# Minibinder designs against a Bacillaceae DUF4433 domain-containing protein

Target sequence (possibly one domain of the full protein): MIFRHFTPIENLPSILSDGYLKARENPDVSDNGCVSLEEYKGNEFILKCFTIQEVYNKNNLIPLFFDGDKMEQDGLQFKNTNYSKAENLIYVNDGTITQEEYEQIGNYYFHVGNLSLDYLTEETKERIGY

Starting minibinder: SPAMSAEELEEVASPNTDPLKYAGVPDDEVRAGLRRLYAADQELYIEVYLGLLRNHHRAKKAADAGDEEAARKLRVYERYIALAGEVMRAN

Co-folded model of the target and the binder:
């Protein structure tokens, strides 16, 4: 399985310097202490669902792809959570995405703790200079 | 005020260029070029930014191994990356 994490491209220098994606630090959210990862289904439909107030231009988002098989082999931990794409049905109901687009969005998984860039796919490593 | 061309910015981001030929370009000319590129072609802007990151990584590895010329190149890439990040955050 391939996971995808979107980030504003201007965050890449600090992500590369860190060598990992930082876990979220917001006690009011369900993915606190986690790195949020989408199961990649080969499309960009989820970008329509992002609240863009903190990201002013969707074209500035870059996908980081992670090797989920390697992560599983190495025993990386995920929250035991039922986060599913069903929570995105509000975007179908408000017209942000169509039902057909919704059916093609992958589920979200919450990796516990910081996520090392060593788990990036080789293609992603080459693209961002890791 | 003069502005760097898209071609010059692509060259700095190219793996085969010597960035030291662009070390003397004033910050305002770099910013002006980056603003024009961002407004005109955001896809190309993204690829220029990624090219700078790739060049930075390569120069960093060489500089860490003791290559003094790579250390000078590294500073040019860091400067261009910082200015490019500034332009993106302003838009």
């Amino acid at each position: 399985m391939i996971f995808r994490h979107f980030t504003p491209i201007e965050n890449l220098p600090s992500i590369l310097s860190d060598g990992y994606l930082k876990a979220r630090e917001n006690p009011d959210v369900s993915d606190n202490g986690c790195v949020s990862l989408e199961e990649y289904k080969g499309n960009e439909f989820i970008l329509k669902c992002f609240t863009i107030q903190e990201v002013y231009n969707k074209n500035n988002l870059i996908p980081l792809f992670f090797d989920g098989d390697k992560m599983e082999q190495d025993g990386l931990q995920f929250k035991n959570t039922n986060y599913s794409k069903a929570e995105n049905l509000i975007y179908v109901n408000d017209g942000t995405i169509t039902q057909e687009e919704y059916e093609q969005i992958g589920n979200y998984y919450f990796h516990v703790g910081n996520l090392s860039l060593d788990y990036l796919t080789e293609e992603t490593k080459e693209r961002i200079g890791y | 005020s003069p502005a760097m061309s898209a071609e010059e910015l692509e060259e700095v981001a190219s793996p085969n260029t010597d960035p030291l030929k662009y070390a003397g370009v004033p910050d305002d000319e770099v910013r002006a070029g980056l603003r024009r590129l961002y407004a005109a072609d955001q896809e190309l802007y993204i690829e220029v930014y990624l090219g700078l990151l790739r060049n930075h990584h390569r120069a960093k590895k060489a500089a860490d191994a003791g290559d003094e010329e790579a250390a000078r190149k590294l500073r040019v890439y860091e400067r261009y990356i910082a200015l490019a990040g500034e332009v993106m955050r302003a838009n």

All structures and changes in binding described here are a computational model's predictions, not experimental observations.

## Q42D

The Q42D edit is expected to reduce affinity. Gln42, in the binder's third helix, forms a hydrogen bond with the target's Asn59. Asp42 also bonds to Asn59 and lies against it, while the binder's Arg54 picks up a contact with the target's Gly129.

Since the hydrogen bond survives, the contacts alone do not explain the result. One possibility is that the charged carboxylate pays more than a neutral side chain for giving up water at this site. The starting design remains the parent, the design on which the next edit is made.

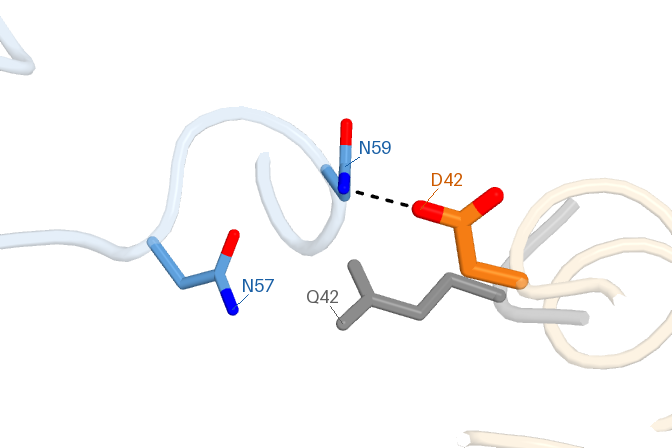
Q42D near the target's Asn57 and Asn59, with the old side chain in gray, the new one in orange and target residues in blue. In every panel, a dashed line is a polar contact in that particular model; some don't hold up in repeat predictions, and the text doesn't count them.

## E47T

Predicted affinity decreases sharply with E47T. In the parent, Glu47 extends from the third helix to form a salt bridge with the target's Arg127. With threonine in its place, the model cannot settle on a reliable arrangement of the complex.

Threonine is short and uncharged, so it offers neither the reach nor the charge that suits an arginine partner. Its branching close to the backbone also makes it a poorer helix former. Losing the salt bridge is a likely cause, and Glu47 stays.

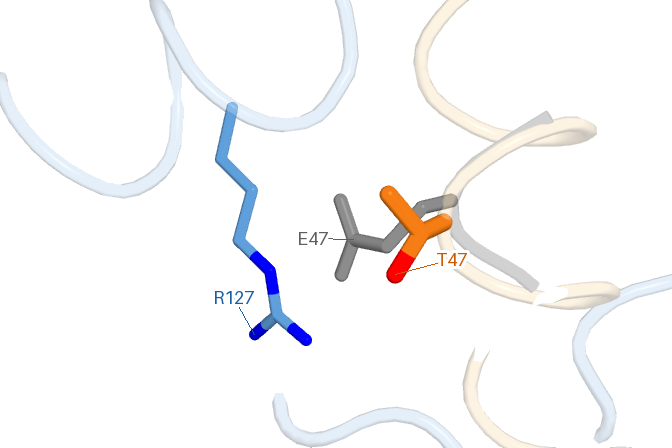
E47T and the target's Arg127.

## L53M

The calculation favors L53M. Leu53, further along the third helix, rests against the target's Leu12. Met53 keeps that contact and also reaches Pro13 and Leu16 on the same target helix.

These three target residues present a nonpolar surface. Methionine is also nonpolar, but longer and more flexible than leucine, which probably lets it follow that surface more closely. The L53M design becomes the parent.

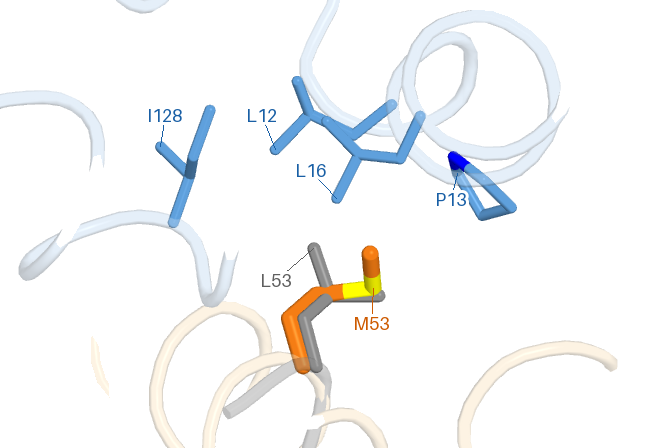
L53M among the target's Leu12, Pro13, Leu16 and Ile128.

## H56K

H56K is expected to enhance affinity. Position 56 is in the binder's third helix, but neither the old histidine nor the new lysine makes a consistent contact with the target, so the contacts offer no explanation.

Lysine is generally a better helix former than histidine and is comfortable in solvent. An indirect effect on the helix is therefore conceivable, though unproven. The edit is carried forward, making the parent L53M/H56K.

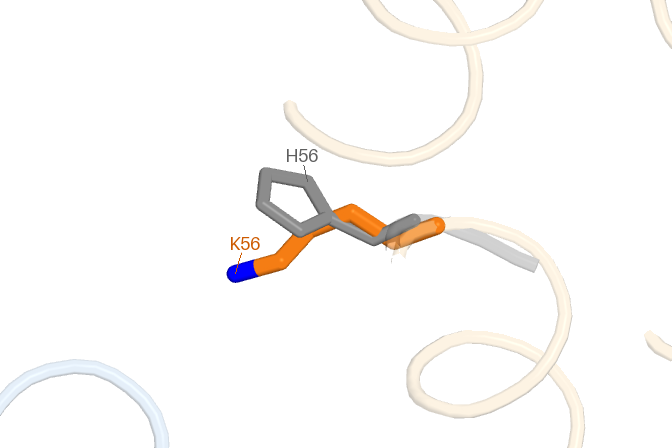
H56K, with no target residue close enough to be drawn.

## I46T

With I46T, predicted affinity drops substantially. The binder's Ile46, in the third helix, sits against the target's Ile9. Thr46 still touches Ile9, but the contact between the binder's Met88 and the target's Asn60 disappears.

Threonine has the same kind of branching as isoleucine, but it is smaller and carries a hydroxyl. It probably provides less nonpolar surface against Ile9 while bringing a polar group into a hydrophobic contact. Two residues can thus remain in touch without suiting each other as well. The parent keeps Ile46.

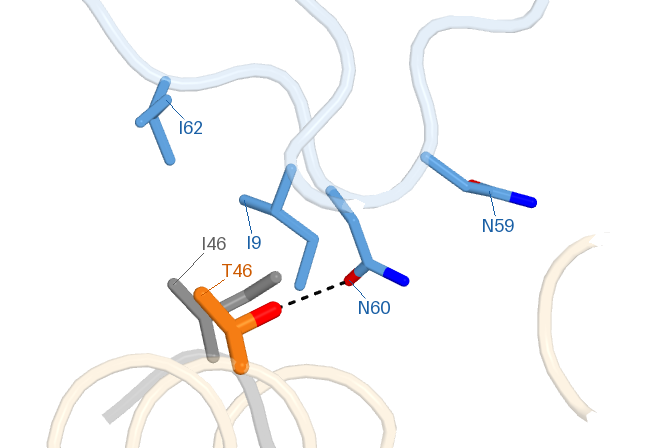
I46T with the target's Ile9, Asn59, Asn60 and Ile62.

## Q42I

Predicted affinity increases with Q42I. In the current parent, Gln42 both lies against the target's Asn59 and forms a hydrogen bond with it. Ile42 gives up the bond and keeps the close contact. Elsewhere, the backbone of the binder's C-terminal Asn91 gains a hydrogen bond to the target's Asn57.

Aspartate retained a bond to Asn59 and was disfavored, so that bond does not appear to be what matters at position 42. An uncharged side chain that fits against Asn59 and sheds water easily may count for more, and the new bond from Asn91 may also contribute. The parent is now Q42I/L53M/H56K.

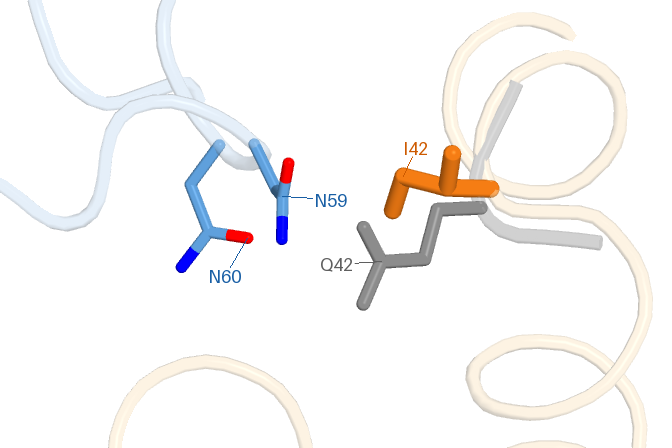
Q42I beside the target's Asn59 and Asn60.

## Y38F

Y38F is strongly disfavored by the calculation. Tyr38, in the binder's second helix, lies against the target's Asn60 and forms a hydrogen bond with it. The phenylalanine variant yields no trustworthy bound structure.

The edit removes only the hydroxyl and leaves the aromatic ring, which points to the hydroxyl and its bond to Asn60 as important for positioning the binder. In contrast to position 42, a polar contact with this target loop seems hard to give up. Tyr38 is retained.

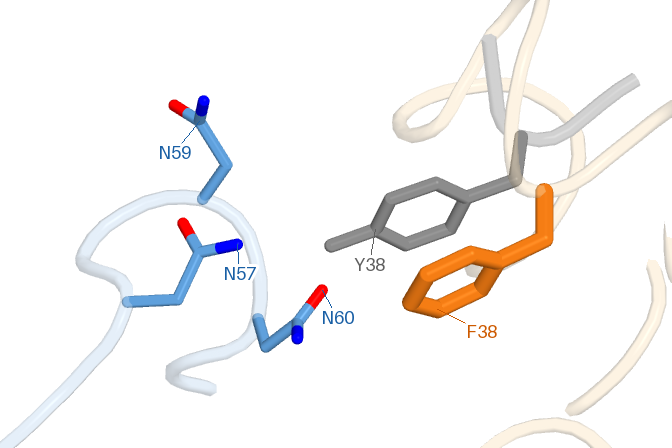
Y38F near the target's Asn57, Asn59 and Asn60.

## M53K

M53K is expected to reduce affinity considerably. In the current parent, the binder's Met53 covers the target's Leu12 and Pro13, and its earlier contact with Leu16 is no longer a steady feature. With Lys53, the binder's placement on the target becomes uncertain.

Lysine resembles methionine in being long and flexible, but it ends in a positive charge. Leu12 and Pro13 offer nothing to balance that charge, so the earlier gain from methionine probably depends on nonpolar character as well as reach. The edit is dropped.

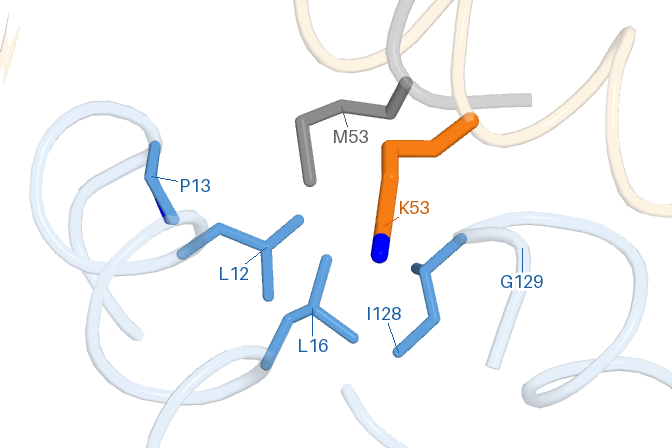
M53K with the target's Leu12, Pro13, Leu16, Ile128 and Gly129.

## M53R

Predicted affinity falls steeply with M53R. Where Met53 contacts the target's Leu12 and Pro13, Arg53 lies against Leu16 and Ile128 and forms a hydrogen bond with the Ile128 backbone.

The rest of the interface shifts too. The binder's Tyr38 leaves the target's Asn60 and bonds to the target's Glu10, while the binder's Ile42 and Ile46 come into contact with Asn60. The salt bridge from Glu47 to the target's Arg127 is lost.

As with lysine, a charged side chain appears ill suited to the nonpolar patch. Arginine finds a backbone partner, but the new contacts apparently do not make up for those that are broken. Met53 stays in the parent.

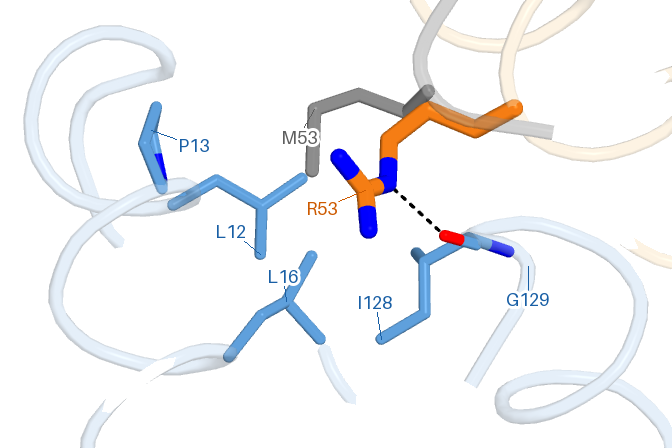
M53R with the target's Leu12, Pro13, Leu16, Ile128 and Gly129.

## R54A

The calculation weighs heavily against R54A. Arg54, in the binder's third helix, runs alongside the target's Arg127 and donates a hydrogen bond to its backbone. Ala54 only grazes the target's Glu126 and Arg127.

The wider changes match those seen with M53R. The binder's Tyr38 trades Asn60 for Glu10 on the target, Ile42 and Ile46 meet Asn60, and Glu47 loses its salt bridge. Alanine has neither the length nor the side-chain donors to replace arginine, and the rearrangement suggests that Arg54 helps hold the whole binder in register. The parent is unchanged.

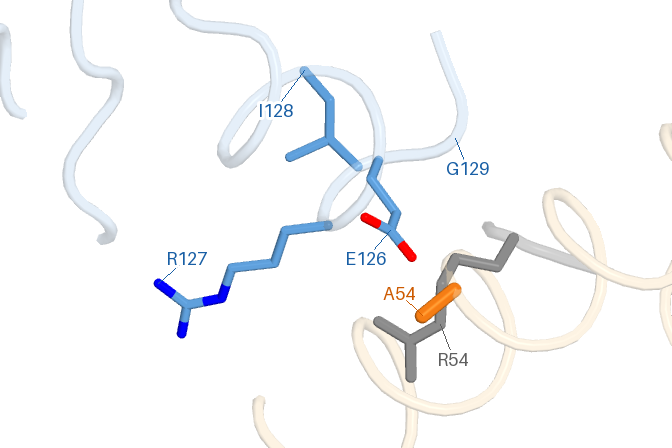
R54A next to the target's Glu126, Arg127, Ile128 and Gly129.

## L50F

A large decrease in predicted affinity follows L50F. Leu50 is in the middle of the third helix's binding face, where it touches the target's Ile9, Arg127 and Ile128 and so links two separate stretches of the target chain. The model finds no dependable binding mode for Phe50.

Both side chains are hydrophobic, so size and shape are the likely problem. A broad, rigid ring may not fit the space that leucine fills, which could keep the neighboring residues from reaching their partners. Leu50 is kept.

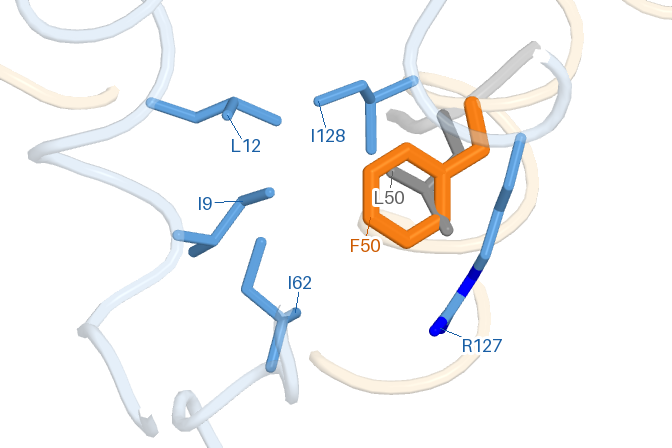
L50F among the target's Ile9, Leu12, Ile62, Arg127 and Ile128.

## R89F

R89F is expected to weaken binding markedly. Arg89, in the binder's fourth helix, lies against the target's Glu10 in the parent. After the change to phenylalanine, the complex can no longer be modeled reliably.

The parent shows no steady salt bridge here, but a positive, flexible side chain is a natural neighbor for glutamate. A nonpolar ring removes that charge complementarity and may crowd the carboxylate, although this one edit cannot separate the two effects. The edit is not carried forward.

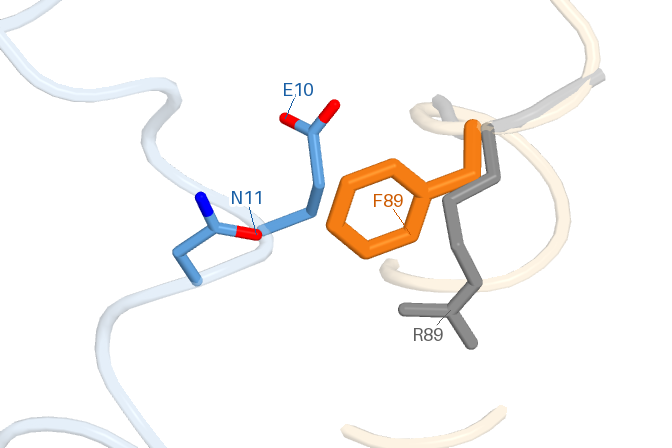
R89F near the target's Glu10 and Asn11, with the variant laid onto the parent's pose.

## E47D

Predicted affinity is much lower with E47D. The parent's Glu47 pairs with the target's Arg127, whereas the aspartate variant gives no convincing bound arrangement.

Aspartate keeps the negative charge but is one methylene shorter. Charge alone therefore seems insufficient, and the carboxylate probably needs glutamate's reach to meet Arg127 at a good distance and angle. Aspartate's weaker preference for helices may add to the cost. Glu47 remains in place.

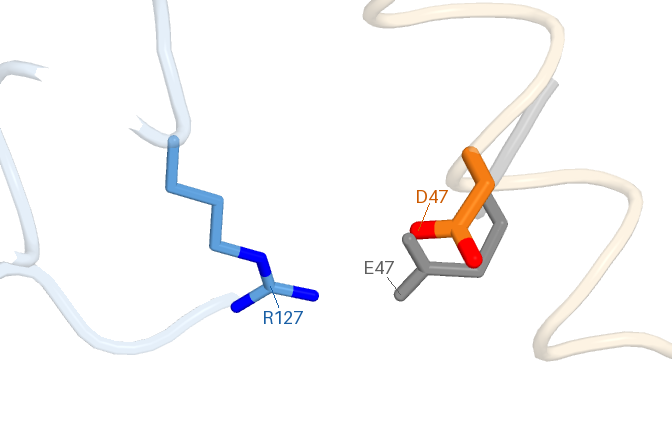
E47D and the target's Arg127.

## E47Q

E47Q is also heavily disfavored by the calculation. It replaces the carboxylate that pairs with the target's Arg127 with a neutral amide, and the binder's position on the target is left unresolved.

Glutamine has glutamate's length and can form hydrogen bonds, but it cannot form a salt bridge. Taken with the threonine and aspartate designs, this suggests that position 47 needs both the length and the negative charge. The parent again keeps glutamate.

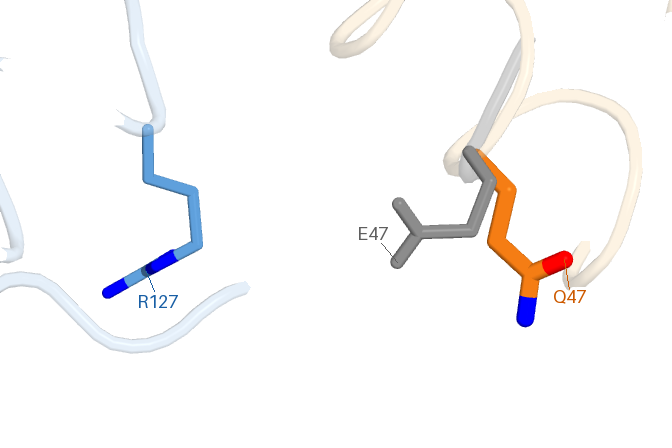
E47Q and the target's Arg127.

## H57D

H57D is expected to reduce affinity greatly. His57, in the binder's third helix, meets the target's C-terminal end, forming a hydrogen bond with the Gly129 backbone and resting against Gly129 and Tyr130. With Asp57, the model does not place the binder with any certainty.

Histidine supplies a flat ring and can either donate or accept a hydrogen bond. Aspartate is smaller and normally only accepts, and its negative charge may be unwelcome near the backbone oxygens at the end of the target chain. His57 is retained.

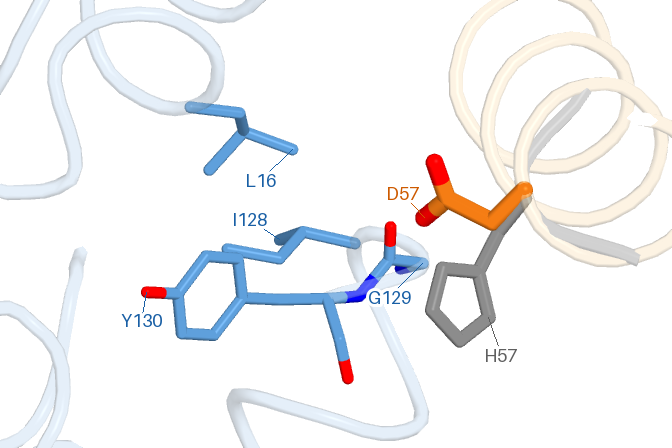
H57D near the target's Leu16, Ile128, Gly129 and Tyr130, with the variant laid onto the parent's pose.

## I46Q

Predicted affinity decreases substantially with I46Q. Like the parent's Ile46, Gln46 contacts the target's Ile9, and it adds hydrogen bonds to the backbone of the target's Asn59 and Leu61. Further along the helix, the binder's His57 loses contact with the target's Tyr130.

The added bonds may do little more than replace those the amide would make with water, while isoleucine's hydrophobic bulk is lost. Threonine and glutamine both touch Ile9 and both fare poorly, which suggests that this position needs a nonpolar side chain. The edit is set aside.

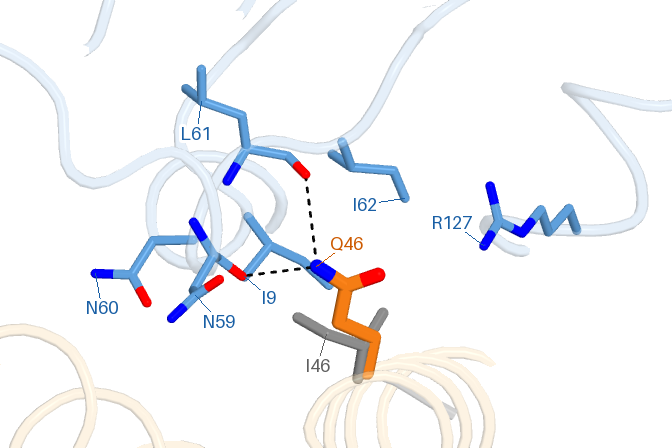
I46Q with the target's Ile9, Asn59, Asn60, Leu61, Ile62 and Arg127.

## Final design: Q42I/L53M/H56K

The best design overall carries Q42I/L53M/H56K. Its predicted affinity is far higher than that of the starting minibinder, and its interface is modeled with confidence.

Final sequence: SPAMSAEELEEVASPNTDPLKYAGVPDDEVRAGLRRLYAADIELYIEVYLGLMRNKHRAKKAADAGDEEAARKLRVYERYIALAGEVMRAN

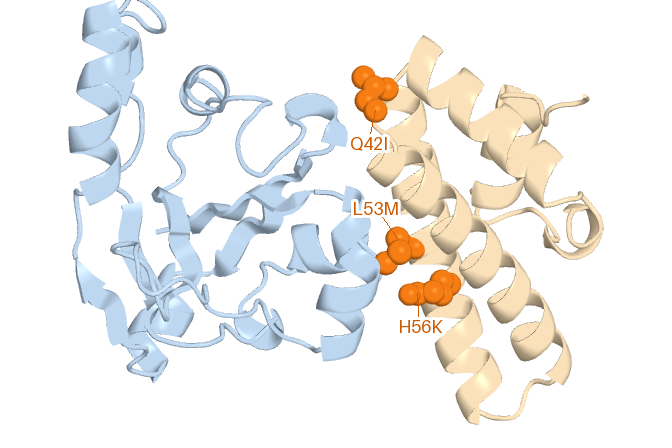
The whole final complex, with the target in pale blue, the binder in pale orange and the side chains that differ from the start as orange spheres.

## What the predictions favor against this target

The predictions favor a nonpolar stripe along the binder's third helix, facing the target's Ile9, Leu12, Pro13 and Ile128. Isoleucine suits position 46, leucine position 50 and methionine position 53. The binder's Tyr49 and Met88 also contact Ile9, but neither is varied in these designs. Beside the stripe, isoleucine at position 42 is preferred to glutamine or aspartate against the target's Asn59. Lysine at position 56 is favored without any steady target contact.

Around this core, the calculation prefers specific polar partners: Tyr38 with its hydroxyl for the target's Asn60, Glu47 for the Arg127 side chain, Arg54 for the Arg127 backbone, His57 for Gly129 and Tyr130, and Arg89 beside Glu10.

The predictions argue against polar residues at position 46, positive charges at 53, aspartate at 42 or 57, phenylalanine at 38, 50 or 89, and trimming Arg54 to alanine. At position 47, even close relatives of glutamate are disfavored. Extra hydrogen bonds are not expected to help when they come at the expense of nonpolar fit.